Q: The target is a truncated form of the putative cobalamin biosynthesis protein CobU from Lachnoclostridium: MELVIGGRASGKLEYTMKVSGLAIDAVAESVIDETKQILNSLQDTIREWMKEDYSSLSDEEMITKYLGRLHGYIKKNPNCFIICDEVGLGVVPLEAIERSYREVVGRVLCELAKLSKKVHRVYYGIGAIIKDETNCTH

The starting design is an 88-residue minibinder: SVEGAMAYIRELSPAEVREMVRAAEAAAETVDVSNDADYEEMLRRLQHVRGALQRLVDEEGMEHLREYVPRIDRQIAKLKRRHAAANQ

A model of the two together, with the target as the first chain:
């Protein structure tokens, strides 16, 4: 599995389609589709899941649940690309749900990065590999 | 566009700008310059980044960005030389 991260409007999807050689018909938009090798907009996937879960689950319970769903997807698609906006370090949001959202997304991305053979960071359509398991330089 | 690159770069921290420039240098070094479409796309993005950095310095006083302009210029020049050599 490969992880592609960057800010909003950084060109992550176009970058991913180029490096993967996959076309738009391989892309699932924010909803897991086990027949598609690219999951775009994971931050939106998590936001939709949290609409149902935030009132009844802790952050830890949500993180565990969402990682379980993502592990299922990765198991069926071991060479998939997962694309997610980075939730940045910034002023702590006033709304508790927005603080929880940043925590959940950040924690999920941290765990996905551990599972990834490559992590790409995209800036203005320009991608750099910031993790590569075939290149163990320190 | 240059304006789009300005909007994007304006929101980056100094550390993130440094990382962006390193990413641009690494990507430029590894692009397949024998593929004209890939070469032209990389050149276009580097030119947008270069123009945006210069305008943010000149128009908005973001002096910490000034040092990156010559780094991007070196990559543009190098990319053009590699492409010209690949067409021989």

Where do they meet?

A: The site centres on the target's R121 to A128, where strand residues flank a loop at Y124 and G125. The binder's first helix lies against target S10, Y123 and Y124, its second against R121, Y123 and I126, and its third against Y124 to I126 and K18. All structures here are computer models, and every binding effect is predicted from them rather than measured.

Q: Binder E19 forms a salt bridge with target R121, while binder R45 hydrogen-bonds to the Y124 backbone and rests on G125 and I126. How do E to D at position 19 and R to K at 45 affect recognition?

A: Predicted recognition improves, making this the best design so far. D19 trades the salt bridge for contact with target Y123. K45 keeps the packing but bonds to the G125 backbone, and binder Y8 gains target A9. The shorter side chains may fit better, though their contributions can't be separated.

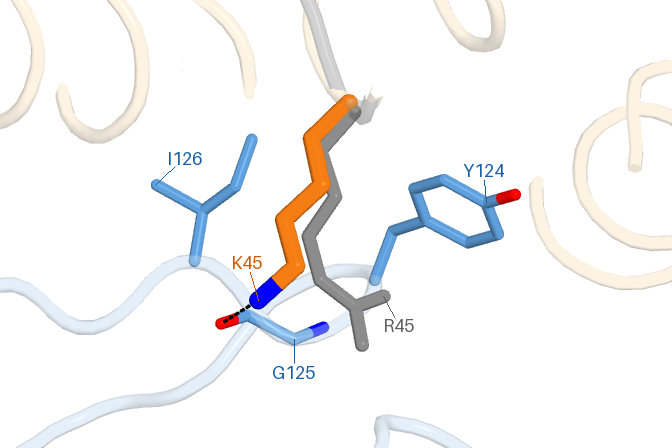
R to K at position 45 beside target Y124, G125 and I126, with the old side chain gray, the new one orange and target residues blue. Dashes in these pictures mark polar contacts in a single prediction; the text follows the consensus of the predictions, so the two can differ.

Q: Binder A5 sits against target Y124, and binder E41 pairs with target K18. What is the net effect of A to S at position 5 with E to D at 41?

A: A net loss in predicted binding, so the pair is dropped. S5 still touches Y124 and adds a backbone hydrogen bond, but the binder shifts. D41 has no steady partner, binder S1 loses its backbone bond to Y124, and Y8 leaves target A9 and S10. Either mutation could cause the shift.

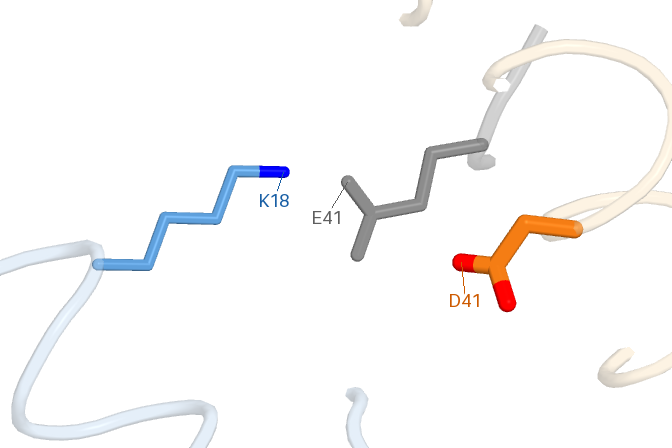
E to D at position 41, with target K18.

Q: Binder A5 and V49 touch target Y124 from different helices. I'm deciding whether to order A to G at position 5 with V to S at 49. Does it bind better or worse?

A: Far worse, by prediction, and no reliable binding arrangement emerges. Both mutations remove nonpolar surface, which may leave the tyrosine ring unsupported.

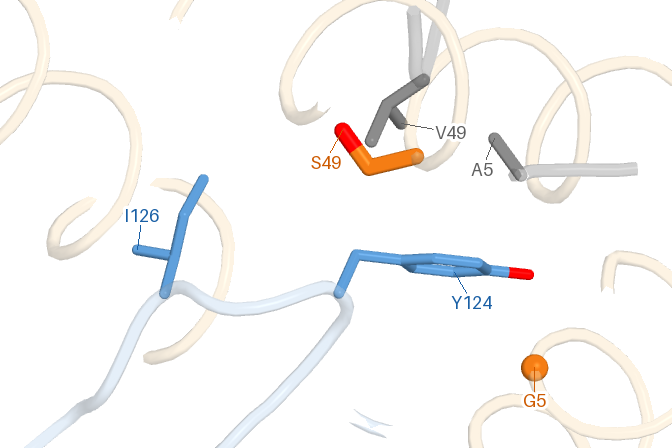
V to S at position 49 and A to G at 5, with target Y124 and I126.

Q: Binder S1 bonds to target Y124, Y8 covers A9, S10, Y123 and Y124, and E16 grazes L89 and Y123. What's the effect of S to W at position 1, Y to M at 8 and E to Y at 16?

A: Negative, strongly so in the prediction. The binder can't be placed with confidence. Losing Y8's broad ring is one plausible cause, but either new aromatic could also interfere.

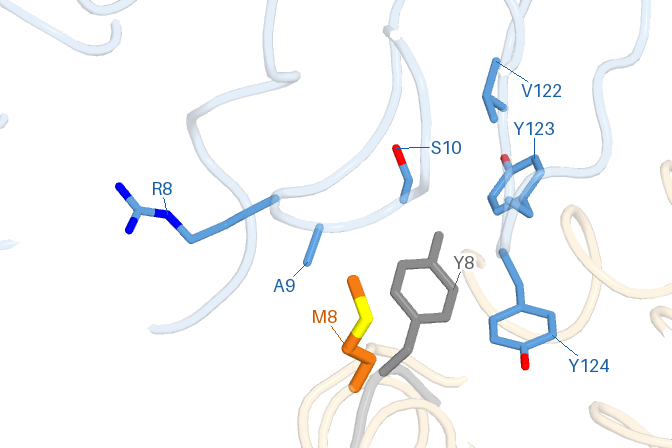
Y to M at position 8, overlaid on the earlier pose, near target A9, S10, Y123 and Y124.

Q: Take E to D at position 41 alone, where the glutamate pairs with target K18. Is it affinity-enhancing, affinity-reducing or affinity-neutral?

A: Affinity-enhancing, as modelled, and it is carried forward. D41 keeps the salt bridge, perhaps with less flexibility to give up on binding. This suggests that serine at position 5 is the liability in the earlier pair.

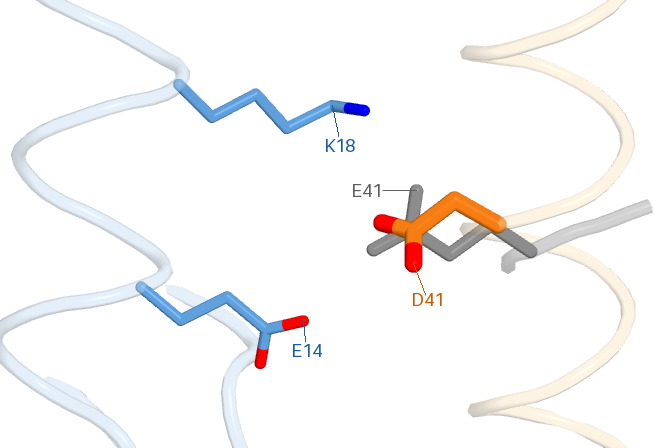
E to D at position 41, with target E14 and K18.

Q: Binder G4 skims target Y124, A5 rests on it, and M20 lies against Y123. How does recognition respond to G to I at position 4, A to I at 5 and M to I at 20?

A: Predicted recognition suffers badly, with no convincing complex to inspect. Branched side chains may crowd the two target tyrosines, but no single mutation can be blamed.

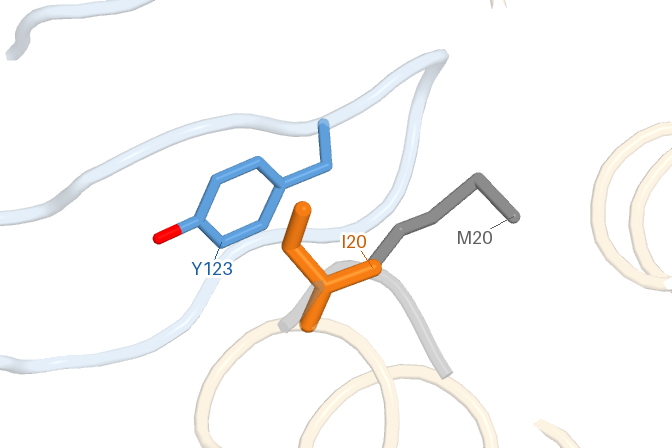
M to I at position 20, with target Y123.

Q: Binder D38 pairs with target K18, and K45 holds target G125 and I126. What is the net effect of D to E at position 38 with K to Q at 45?

A: A large net loss in computed binding. The binder's placement becomes uncertain, so contacts can't explain it. Modest-looking mutations, a longer acid and a neutral replacement for lysine, can evidently be costly together.

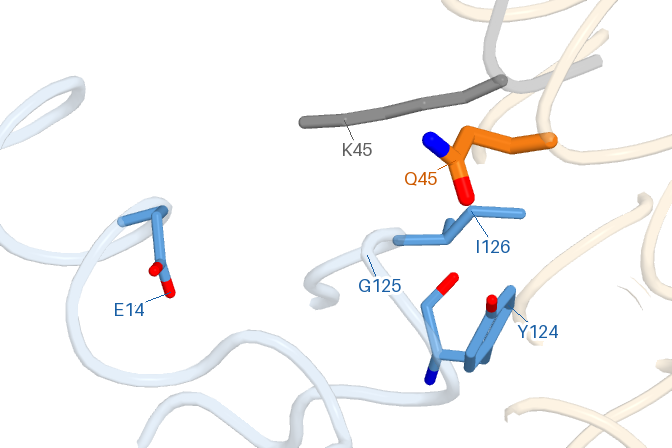
K to Q at position 45, with target E14, Y124, G125 and I126.

Q: Binder A23 touches target Y123, H48 contacts and hydrogen-bonds to Y124, and E60 has no steady partner. Would A to I at position 23, H to D at 48 and E to D at 60 bind better or worse?

A: Far better in the prediction, and this becomes the best design so far. I23 spans target R121, Y123, G127 and A128. D48 keeps both interactions with Y124, and D60 stays uninvolved. Binder D19 gains a salt bridge to R121 and a hydrogen bond to Y123, while binder M42 meets I126. Isoleucine filling spare room is the likeliest explanation, although this variant doesn't isolate it.

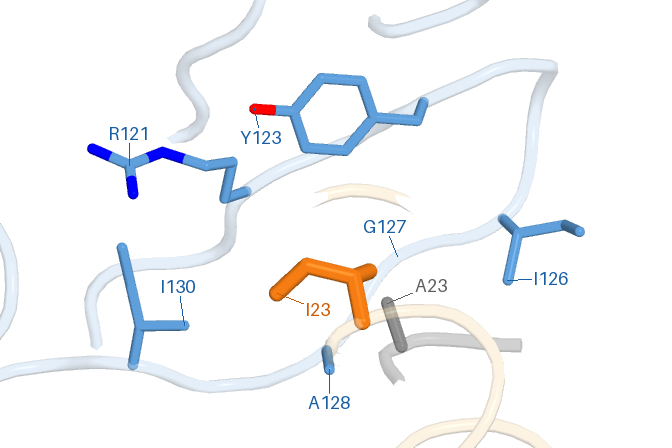
A to I at position 23, near target R121, Y123, G127 and A128.

Q: Binder K45 now lies along target Y124, G125 and I126, bonding to the G125 backbone. Briefly, what's the effect of K to G at position 45?

A: Strongly negative for predicted binding, with no dependable docking arrangement. Glycine offers neither lysine's long nonpolar stem nor its amino group, and it may also loosen the third helix.

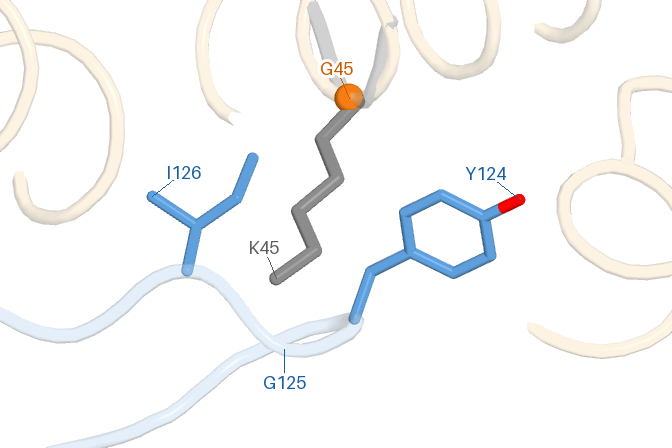
K to G at position 45, overlaid on the earlier pose, with target Y124, G125 and I126.

Q: Binder I23 covers target R121, Y123, G127 and A128, while A27 brushes I126 to A128. How would you categorise I to R at position 23 with A to G at 27?

A: Sharply affinity-reducing, by prediction, and the modelled complex is unreliable. Arginine would bring positive charge near target R121, and glycine could weaken the helix. Either might contribute.

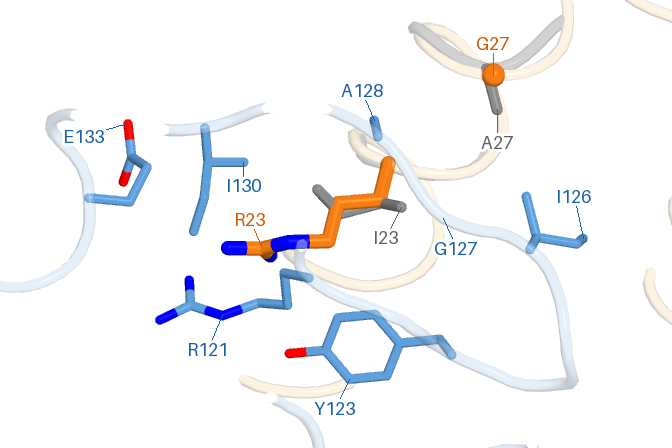
I to R at position 23 and A to G at 27, overlaid on the earlier pose, near target R121, Y123 and I126 to A128.

Q: Binder D19 bonds to target R121 and Y123, and M20 leans on Y123. What happens to recognition with D to V at position 19 and M to W at 20?

A: It is predicted to suffer greatly, and no clear binding mode appears. Valine can't make aspartate's polar bonds, and tryptophan may be too large beside Y123.

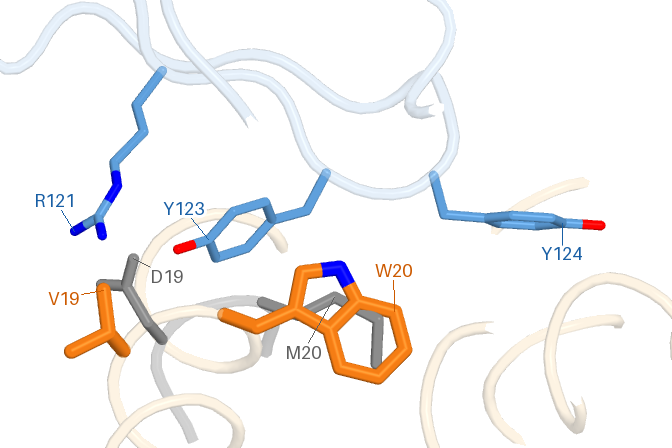
D to V at position 19 and M to W at 20, with target R121, Y123 and Y124.

Q: Binder L12 only just reaches target Y123, M20 rests on it, and L46 grazes I126. What is the net effect of L to R at position 12, M to V at 20 and L to W at 46?

A: A large predicted loss. R12 hydrogen-bonds to the backbone of target R8 but sits near its positive charge. V20 touches Y123, and W46 touches I126. Binder Y8 gains hydrogen bonds to target S10 and the Y124 backbone, and binder E16 meets Y123. However, binder Y8 and I23 lose their packing against Y123, and D19 its hydrogen bond there. Repulsion and a looser hold on that tyrosine may outweigh the additions.

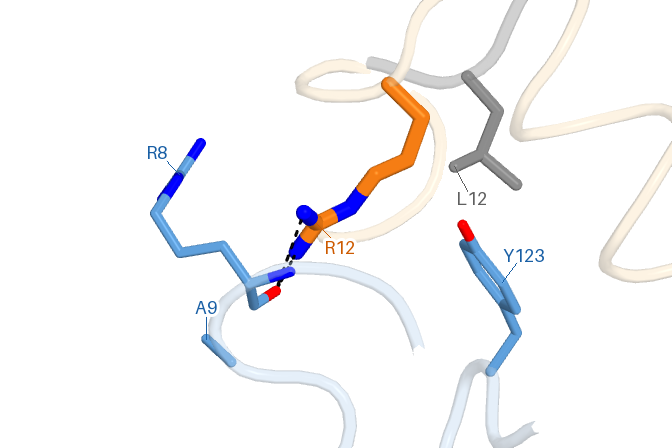
L to R at position 12, with target R8, A9 and Y123.

Q: Binder Y8 contacts target S10, Y123 and Y124. If I order Y to W at position 8, should I expect better or worse binding?

A: Expect much worse. W8 touches the same residues, so the contacts don't explain the drop. The larger ring may simply fit less well.

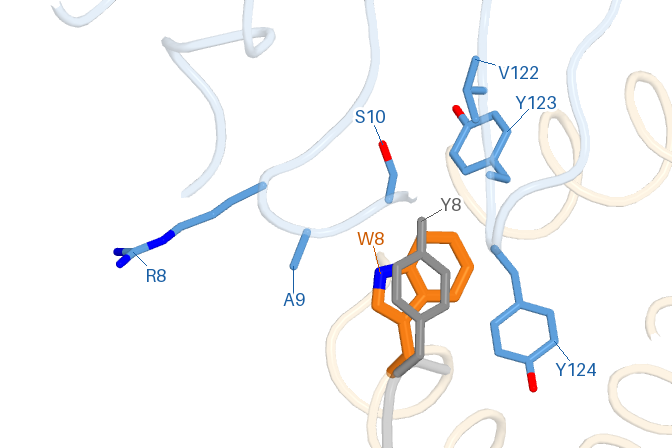
Y to W at position 8, near target S10, Y123 and Y124.

Q: What's the effect of I to D at position 23, where isoleucine spans target R121, Y123, G127 and A128?

A: Negative, by a wide predicted margin. D23 forms a salt bridge with R121 and still touches Y123 and A128, but not G127, and binder D19 loses its hydrogen bond to Y123. A new charge pair apparently can't replace the nonpolar packing, perhaps because shielding an acid from water is costly.

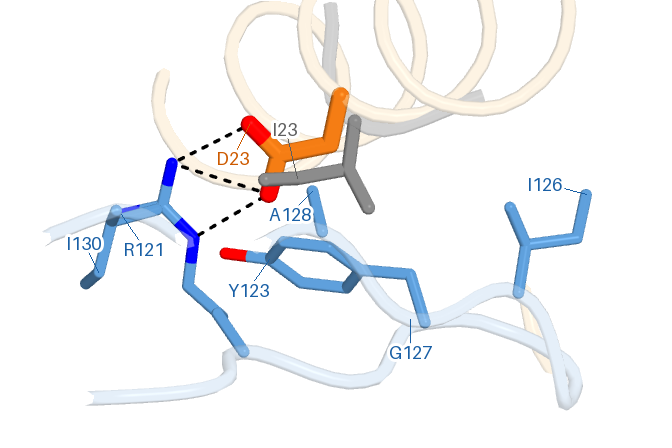
I to D at position 23, near target R121, Y123, G127 and A128.

Q: Binder A5 sits against target Y124. Which affinity category fits A to K at position 5?

A: Strongly affinity-reducing, as computed. K5 keeps the contact and bonds to the Y124 backbone, and binder D19 adds packing against R121. But the hydrogen bonds from S1 to Y124 and D19 to Y123 disappear, as does M42's contact with target I126. The long side chain probably disturbs how the binder sits.

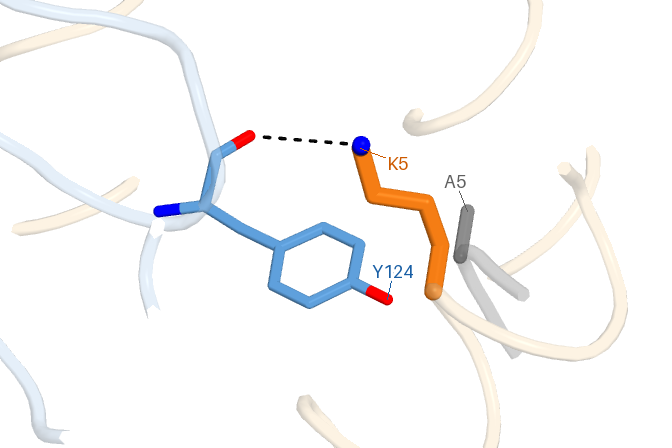
A to K at position 5, with target Y124.

Q: Binder M20 lies on target Y123, and A26 lightly touches A128. How do M to Q at position 20 and A to Q at 26 affect recognition?

A: Modelled recognition suffers heavily. Q20 still touches Y123, and Q26 contacts A128 and bonds to the backbone of target I129, but binder D19 loses its hydrogen bond to Y123. A polar amide may suit that ring less than methionine does, though position 26 could share the blame.

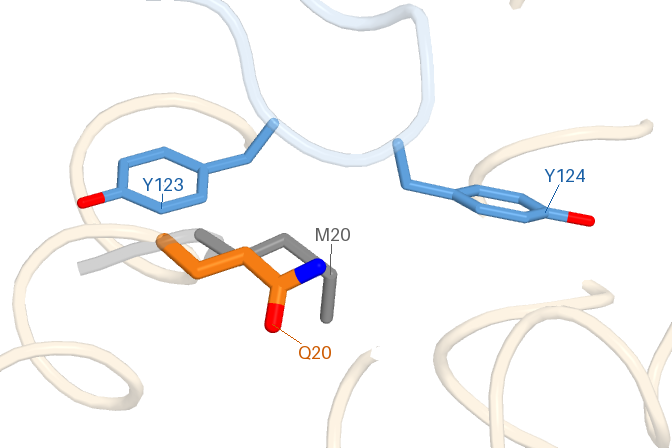
M to Q at position 20, with target Y123 and Y124.

Q: Binder D19 has a salt bridge to target R121 and a hydrogen bond to Y123. What is the net effect of D to F at position 19?

A: A large net loss in predicted binding. F19 lies against both residues without either bond, and binder I23 adds contact with target I126. The polar interactions seem to matter more here than extra bulk.

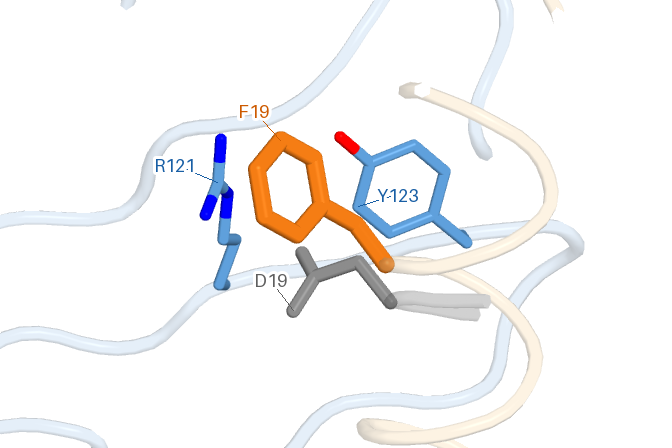
D to F at position 19, with target R121 and Y123.

Q: I'm considering A to V at position 5, where alanine touches target Y124. Does it bind better or worse than the best design so far?

A: Worse; predicted binding drops. V5 still touches Y124, but binder S1 loses its bond there, and binder A24 and M42 leave target I126. Even a little added bulk seems to unsettle distant contacts.

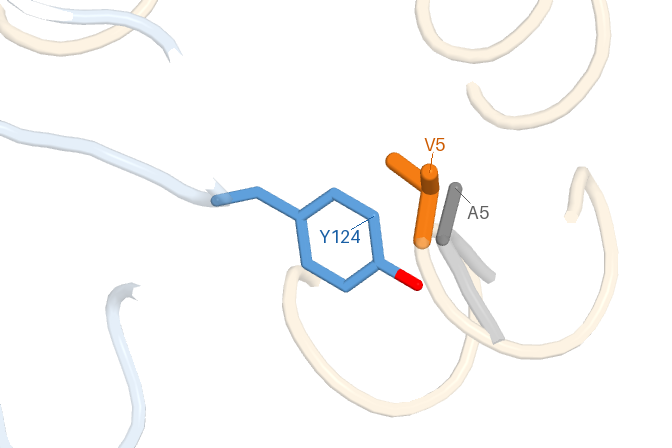
A to V at position 5, with target Y124.

Q: Which design comes out best overall?

A: The one carrying E to D at positions 19, 41 and 60, A to I at 23, R to K at 45 and H to D at 48. It is predicted to bind far better than the starting design, with a confidently modelled interface. Its sequence is: SVEGAMAYIRELSPAEVRDMVRIAEAAAETVDVSNDADYEDMLRKLQDVRGALQRLVDEDGMEHLREYVPRIDRQIAKLKRRHAAANQ

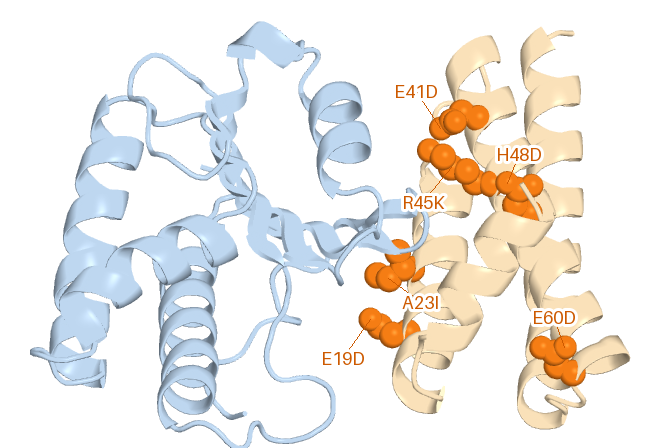
The whole final complex, with the target pale blue, the binder pale orange and side chains that differ from the start as orange spheres.

Q: So what does this target want from a binder?

A: The predictions favor a close fit around target Y123, Y124 and I126. On the binder's second helix, that means a short acid at 19 to link R121 and Y123, nonpolar isoleucine at 23, and probably methionine at 20, though it is never mutated alone. On the first helix, they favor small alanine at 5 and tyrosine at 8.

On the third helix, the preferred design has lysine at 45 reaching the target's G125 backbone, aspartates at 38 and 41 pairing with target K18, and D48 and V49 against target Y124. The evidence for positions 38, 48 and 49 comes only from combined mutations.

The predictions argue against extra bulk at 5 or 8, charge at 23, a nonpolar residue at 19 and glycine at 45. They also disfavor new contacts that come at the expense of the binder's existing hydrogen bonds to the two target tyrosines.